How can a protein loop grip a surface where strands lie beside helices and acidic side chains mingle with greasy ones? It has to cover nonpolar patches without stranding charges or backbone groups that water would otherwise satisfy. That is the problem posed by this site on a Streptomyces resolvase/invertase-type recombinase catalytic domain-containing protein.

The target sequence is: MRPPSGTPLAFIYDRCATDRKVILRLRLDACRAQAEELGWEIAGEWVDDGDNALTNDRRPAFDSMCDVMAEYGRARLVLCLVHDWDRIARDGIASSVLRRRVMLAGGHCETASGESDDHAPGALATPSVRVP

The starting binder, a nanobody, is: QVQLQESGGGLVQAGDSLRLSCAASGREFDSVSMGWFRQAPGKEREFVAASTGSGIYADSVKGRFTISRNNAKNTVYLQMNSLKPEDTAVYYCVAWPKGGVFSGVTPIVVKYWGQGTQVTVSS

Co-folded model of the target and the binder:
Amino acid sequence: MRPPSGTPLAFIYDRCATDRKVILRLRLDACRAQAEELGWEIAGEWVDDGDNALTNDRRPAFDSMCDVMAEYGRARLVLCLVHDWDRIARDGIASSVLRRRVMLAGGHCETASGESDDHAPGALATPSVRVP
Amino acid sequence: QVQLQESGGGLVQAGDSLRLSCAASGREFDSVSMGWFRQAPGKEREFVAASTGSGIYADSVKGRFTISRNNAKNTVYLQMNSLKPEDTAVYYCVAWPKGGVFSGVTPIVVKYWGQGTQVTVSS
Repeated sequence: MRPPSGTPLAFIYDRCATDRKVILRLRLDACRAQAEELGWEIAGEWVDDGDNALTNDRRPAFDSMCDVMAEYGRARLVLCLVHDWDRIARDGIASSVLRRRVMLAGGHCETASGESDDHAPGALATPSVRVP
Repeated sequence: QVQLQESGGGLVQAGDSLRLSCAASGREFDSVSMGWFRQAPGKEREFVAASTGSGIYADSVKGRFTISRNNAKNTVYLQMNSLKPEDTAVYYCVAWPKGGVFSGVTPIVVKYWGQGTQVTVSS
């Protein structure tokens, strides 16, 4: 399959361990604003909450997001868009595992501030996003 | 696989109410979220409602439409009150992979579409 030249399809993900709907809404709005600024299409928003965001490694919304990404990633550019890396996991090892699952689904992860794990962190400045 | 069958469409007058039903069958019914889209003639399909939490609704139908679910019957309902001619459309029952959708989905990720049921609202 040839790589598509079309508009990326963003899958917005969040996790919220508390009933903090105002903060969740603000984070999701930031993700939507970033996607709109970059001209990306939005597939939807997947949110793990309550116990699914806390002590269990089970993430049913994350799992569902990856399954849907795999279906579309064969034909178009797909990515997981989060407000910040803590939305995936605070623990670095857990974060690396979950972000690898996104890569196995055919995509990569980006933050609402423009950071991307598609490339290694560069030289001088802040992490991971390769902005000159 | 999930199969979706809508019913309850028809011709009504403005201000009337109508209730759509969608019976779901097949294995993996517990693995999908369900909702409704509609398509007016010459227009794109648009999200109407999702049966998640207390319900998610498009702005154009908030306060008039109510989505509900009977898990024992694997059936989702759309109660449509105060119908307007602008509600005239084919209504599709839809399903997508289960997850914590916050504000609805776009047609790109809908996995299963029903055949549609026509709702016509005359003035």

All structures and outcomes here come from computer prediction, not from measurement. Residues are numbered sequentially along each chain, without an antibody numbering scheme.

The nanobody meets the target through its CDR3 loop, where every swap below lies. Initially, binder G100 hydrogen-bonds backbone to backbone with target V47, binder S103 bonds to target R32 and E45, and binder T106 bonds to the backbone of target I42 and A43. Each mutant is built on the current lead, at first the starting design, and compared with it.

Q: Binder K98 makes a backbone hydrogen bond with S64, on a target helix. What does K98Y do?

A: It is predicted to weaken binding, and is dropped. The model cannot place this mutant with confidence, so there are no new contacts to interpret. Tyrosine could in principle keep a backbone bond, which leaves the loss unexplained.

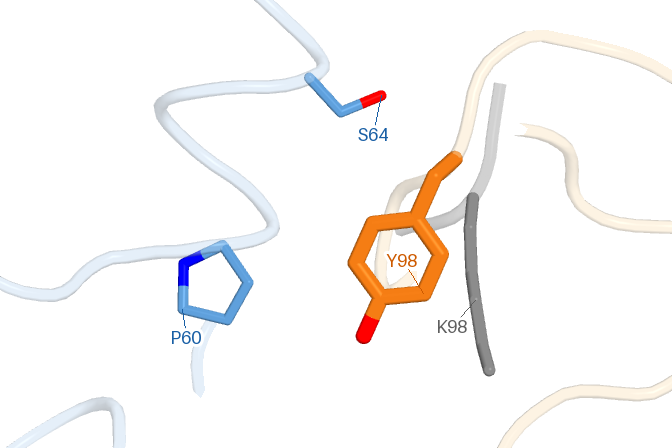
K98Y near target P60 and S64, with the old side chain gray, the new one orange and target residues blue. The close-ups each come from a single predicted structure, whose polar contacts are dashed; the text follows the consensus of the predictions, so the two can differ.

Q: Binder I108 rests against target L9 and Y72 and has a backbone hydrogen bond with Y72, while binder V109 lies against target A43 and V68. How do I108L and V109P fare together?

A: Computed binding goes down, and neither is kept. No reliable arrangement emerges. Leucine shifts a branch point, while proline restricts the backbone and removes its NH. Either could disturb this nonpolar patch, and the pair cannot tell us which.

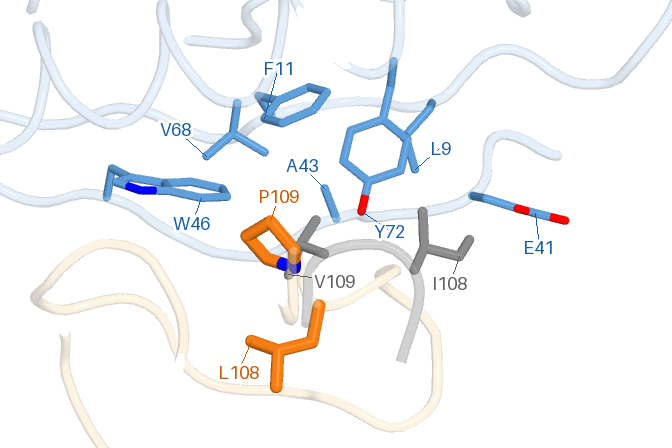
I108L and V109P overlaid on the earlier pose, with target residues including L9, A43, V68 and Y72.

Q: Binder V110 only grazes target Y72. What comes of V110I?

A: Predicted binding is essentially unchanged, so the current lead stays. Isoleucine also just brushes Y72, and binder F102 loses contact with target E45. The extra carbon apparently finds nothing useful to cover.

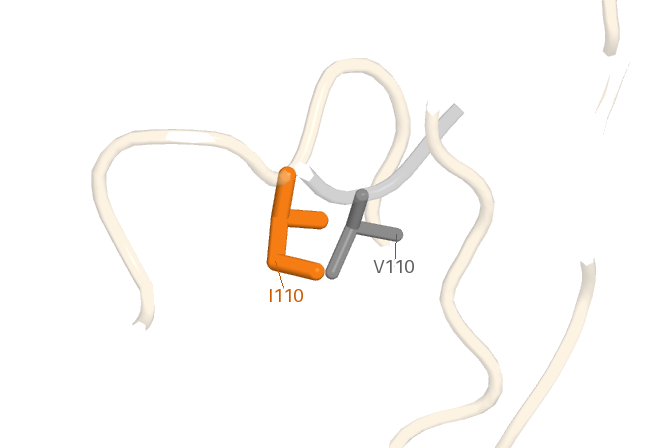
V110I, with no target residue close enough to be drawn.

Q: What about V110F, which puts a ring in place of that same valine at the fringe of target Y72?

A: This swap is computed to be unfavorable and is set aside. Its placement on the target is uncertain. Since isoleucine is tolerated, the loop may prefer a compact, branched side chain here, though no contact shows why.

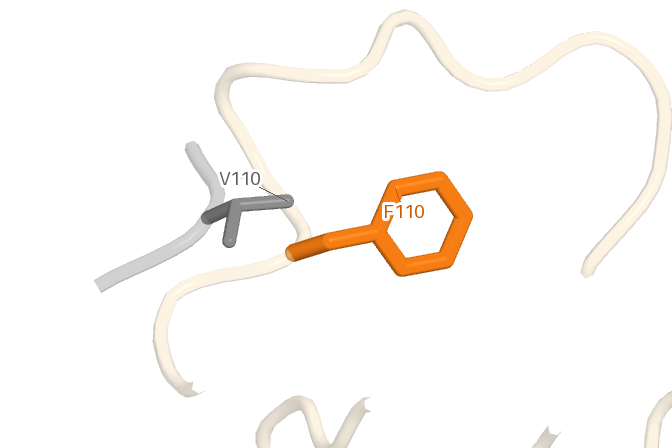
V110F, with no target residue within drawing range.

Q: I108R introduces a charge where binder I108 touches target L9 and Y72. How does the model respond?

A: The modelled interaction gets weaker, and isoleucine stays. There is no trustworthy structure for the mutant. Target E41 is nearby, but so is R76, and a long cation is probably a poor substitute for a hydrocarbon against leucine and tyrosine.

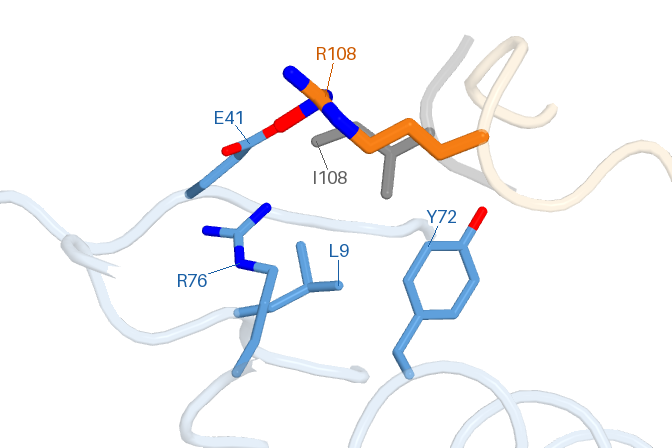
I108R with target L9, E41, Y72 and R76.

Q: Binder G99 makes only glancing contact with target W46, A61 and S64. What happens with G99V?

A: The mutant is less likely to bind, by the model, and is not carried forward. Its position on the target is unresolved. Light contact need not mean spare room: glycine may fit a narrow gap or allow a bend that valine resists.

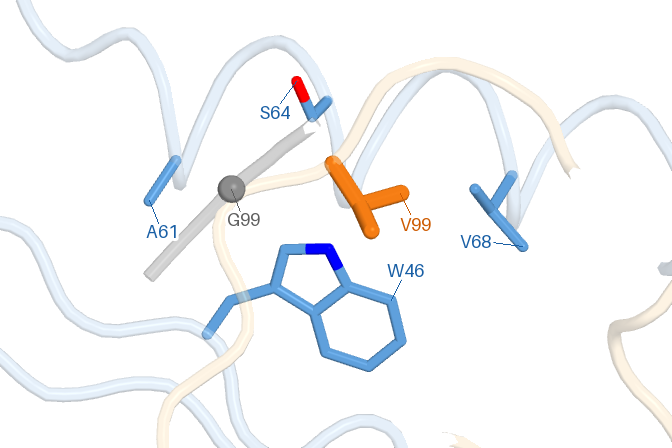
G99V with target W46, A61, S64 and V68.

Q: G99R and G100D replace both that lightly touching glycine and its neighbor, whose backbone bonds to target V47. What is the effect?

A: Together they are predicted to weaken binding, and both glycines remain. The model settles on no dependable complex. Losing G99 may again be the trouble, but the added charges and the change at position 100 cannot be separated from it.

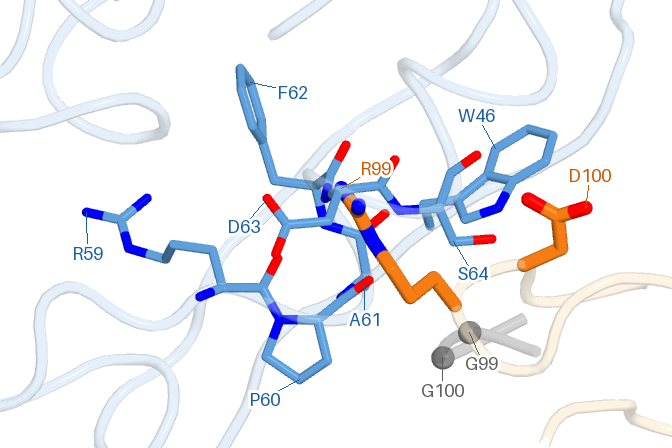
G99R and G100D overlaid on the earlier pose, with target W46 and the stretch from R59 to S64.

Q: What does V109P do alone, replacing the binder valine that leans on target A43 and V68?

A: Computed binding falls, and the swap is discarded, again without a credible bound structure. Proline probably distorts the backbone or fits the patch less well. It could account for the earlier result with I108L, whose own effect remains unknown.

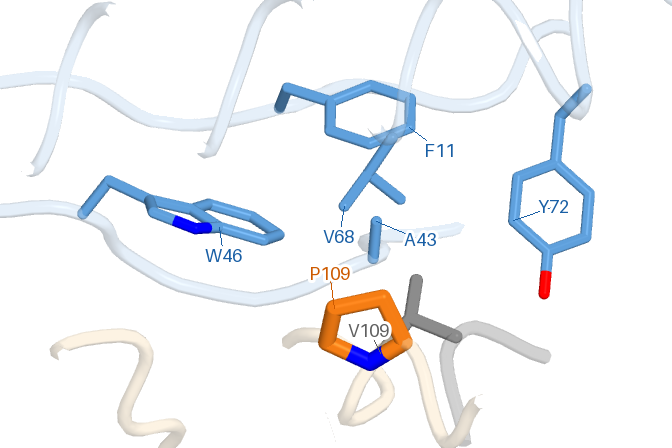
V109P overlaid on the earlier pose, with target F11, A43, W46, V68 and Y72.

Q: Binder G104 skims target G44, and binder V105 skims target A43. What follows from G104Y with V105I?

A: The modelled interaction gets far stronger, and this mutant becomes the current lead. Y104 lies against target G44 and E45 and pairs its backbone with E45, while I105 meets target W46.

The rest of the loop adjusts. Binder S103 also pairs with the E45 backbone, binder V101 reaches target A61, and binder F102 trades target L24 and L28 for W46. Binder P97 leaves target V68. The gain plausibly comes from backbone pairing along the target strand combined with burial of its tryptophan, though neither swap can be credited alone.

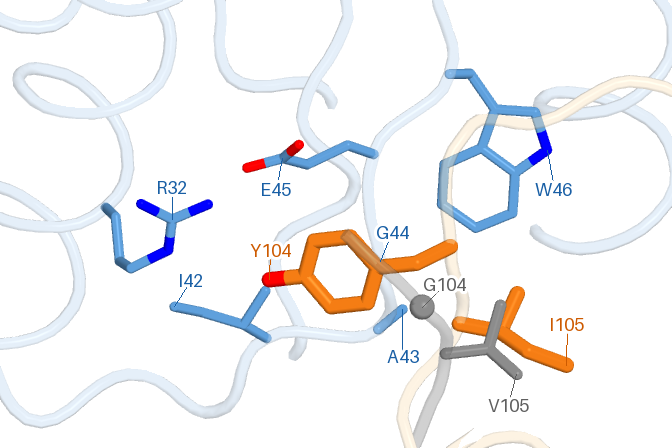
G104Y and V105I with target R32 and the stretch from I42 to W46.

Q: Binder F102 and I105 now both press against target W46. Where do F102G and I105P lead?

A: To a steep drop in computed binding, so both are rejected. The model offers no convincing placement. Glycine removes an aromatic ring, and proline may upset the neighboring backbone pairing. This fits an important role for the W46 contacts, without showing which swap costs more.

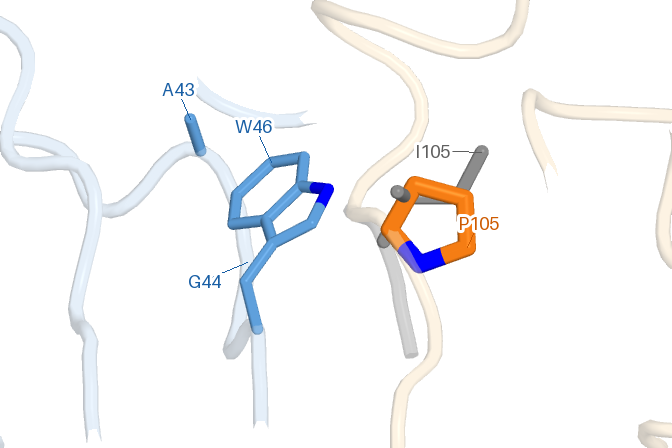
I105P with target A43, G44 and W46.

Q: In the current lead, binder G100 has a backbone hydrogen bond with target S64, and binder K111 forms a salt bridge with target E71. How does G100L with K111M turn out?

A: It is computed to be strongly unfavorable and goes no further. How it would sit is unclear. Methionine cannot form the salt bridge and leucine restricts a flexible spot, so either might contribute.

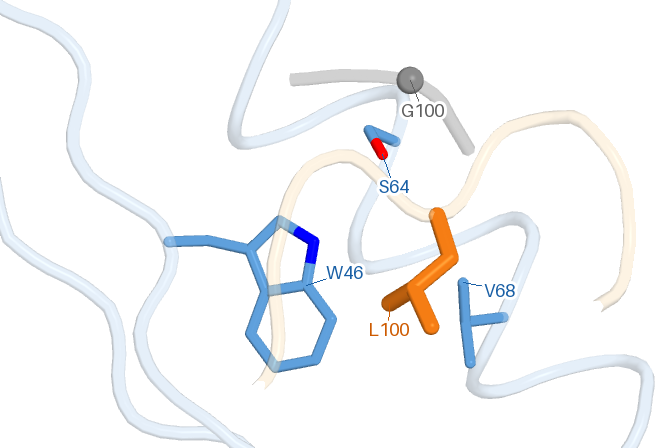
G100L overlaid on the earlier pose, with target W46, S64 and V68.

Q: And G100L by itself, at the glycine that bonds to target S64?

A: Computed binding holds about level, and the current lead is retained. Leucine touches target V68 in place of the S64 bond. Meanwhile, binder P97 loses target E71, and binder V109 loses both its packing and its backbone bond with target Y72. Gains and losses seem to cancel. The preceding drop therefore points to K111M, alone or in combination with the leucine.

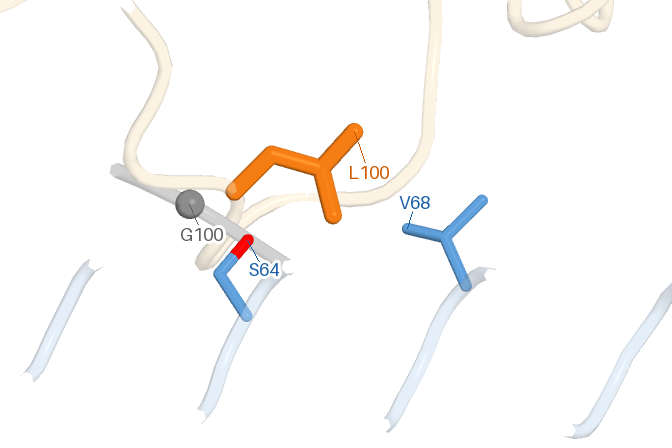
G100L with target S64 and V68.

Q: G100T and V110N put polar side chains at the glycine bonded to target S64 and the valine brushing target Y72. What is the result?

A: This mutant is much less likely to bind, by the model, and is abandoned. No well-defined complex is predicted. Position 100 accepts leucine and position 110 has accepted isoleucine, so polarity or altered backbone preferences may be responsible, at either place or both.

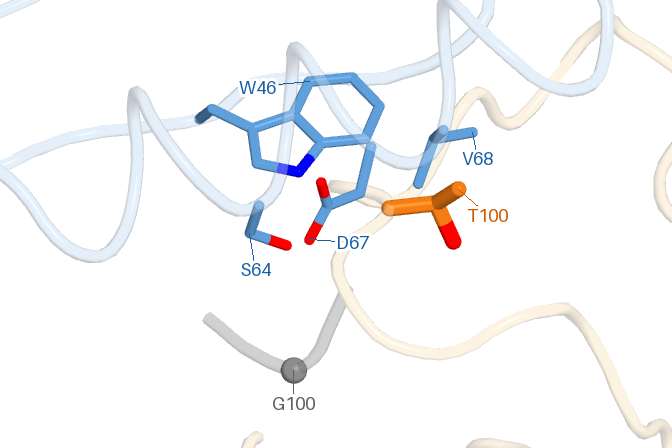
G100T overlaid on the earlier pose, with target W46, S64, D67 and V68.

Q: Binder S103 pairs backbone to backbone with target E45. What does S103K change?

A: It is predicted to strengthen binding, and joins the current lead. Lysine keeps the backbone bond and stretches across target L28, E45 and V47. Binder Y104 adds a hydrogen bond to E45, and binder K98 now touches target D67. The lysine's long hydrocarbon stem probably supplies packing that outweighs having its charge close to the positive target R25. No salt bridge to E45 is seen.

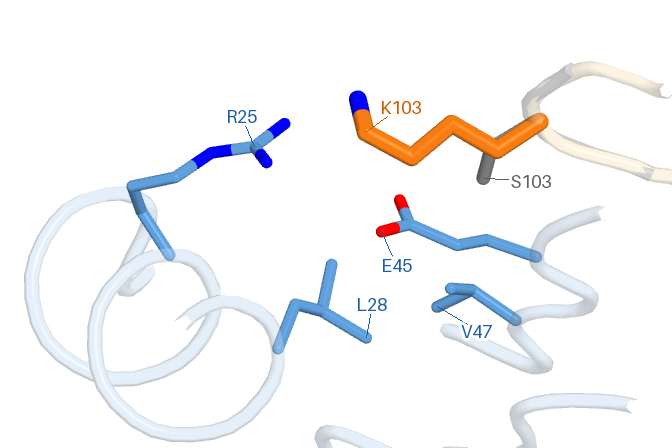
S103K with target R25, L28, E45 and V47.

Q: Binder P97 sits against target E71 and Y72. How does P97L compare?

A: The modelled interaction is about as strong as before, and the swap is not adopted. Leucine keeps contact with E71 but not Y72, while binder I108 gains a backbone bond with Y72. The even trade suggests that proline's rigidity is not essential here.

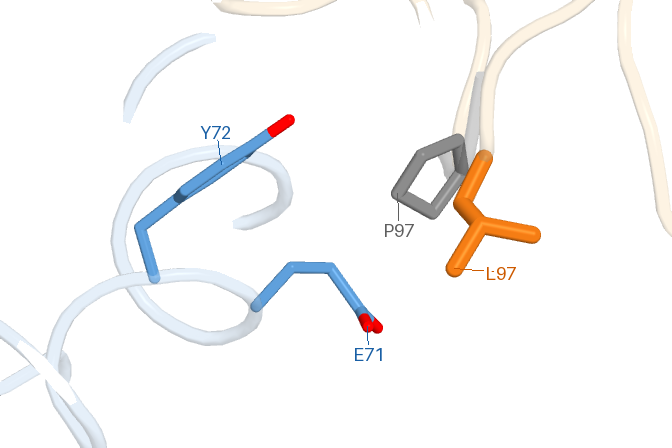
P97L with target E71 and Y72.

Q: Binder K98 lies along target D67 and E71. What does K98W do?

A: Computed binding goes up, and the swap is kept. Tryptophan settles against target V68. Binder V101 gains a backbone bond with target W46 while leaving target P60, and binder P97 loses target E71 and Y72. Covering the nonpolar valine may be worth more than keeping lysine near the acids. Yet tyrosine was unfavorable here in the starting design, so the benefit may depend on tryptophan's shape or on the rearranged loop.

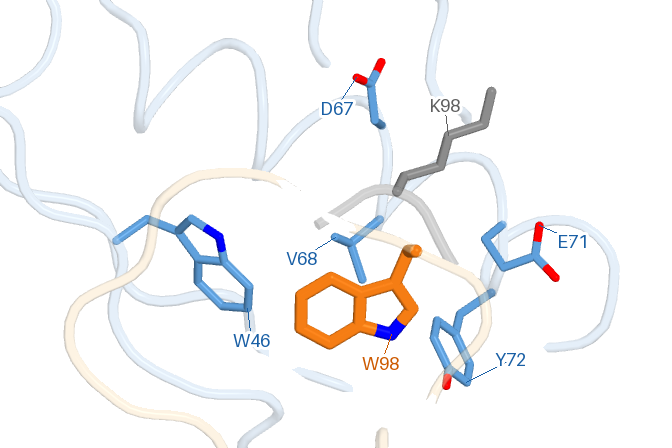
K98W with target W46, D67, V68, E71 and Y72.

The best design overall carries K98W, S103K, G104Y and V105I. It has a confidently modelled interface and is predicted to bind far better than the start.

Its sequence is: QVQLQESGGGLVQAGDSLRLSCAASGREFDSVSMGWFRQAPGKEREFVAASTGSGIYADSVKGRFTISRNNAKNTVYLQMNSLKPEDTAVYYCVAWPWGGVFKYITPIVVKYWGQGTQVTVSS

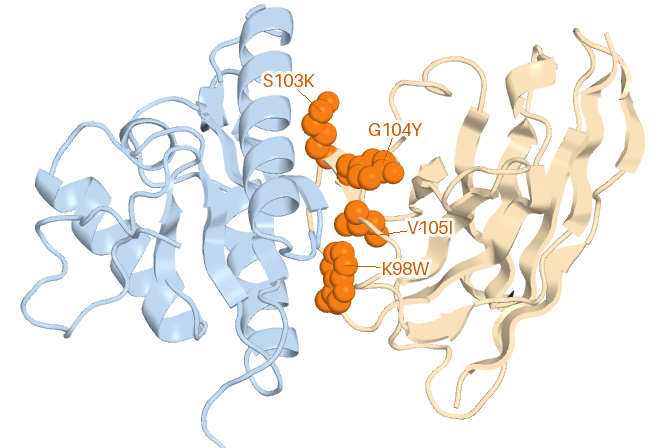
The final complex, with the target pale blue, the binder pale orange and side chains that differ from the start as orange spheres.

For this target, the predictions favor a loop that pairs with the backbone from I42 to W46 and covers the nonpolar surfaces alongside. Binder K103 and Y104 bond to the backbone of target E45, binder T106 to that of I42 and A43, and binder V101 has backbone bonds with target W46 and S64.

Around that frame, they favor a long side chain at binder 103 to reach target L28 and V47, an aromatic at 104 over target E45, and bulky hydrophobes at 102 and 105 against target W46. Tryptophan suits binder 98, over target V68. Branched hydrocarbons suit binder 108, by target L9, and binder 109, by target A43 and Y72.

The predictions argue for keeping glycine at binder 99 and, more tentatively, lysine at 111, although its salt bridge is not among the final contacts. They argue against arginine at 108, proline at 109, phenylalanine at 110 and disrupting the residues that cover target W46. Leucine at 97 or 100 and isoleucine at 110 are tolerated but bring no predicted gain.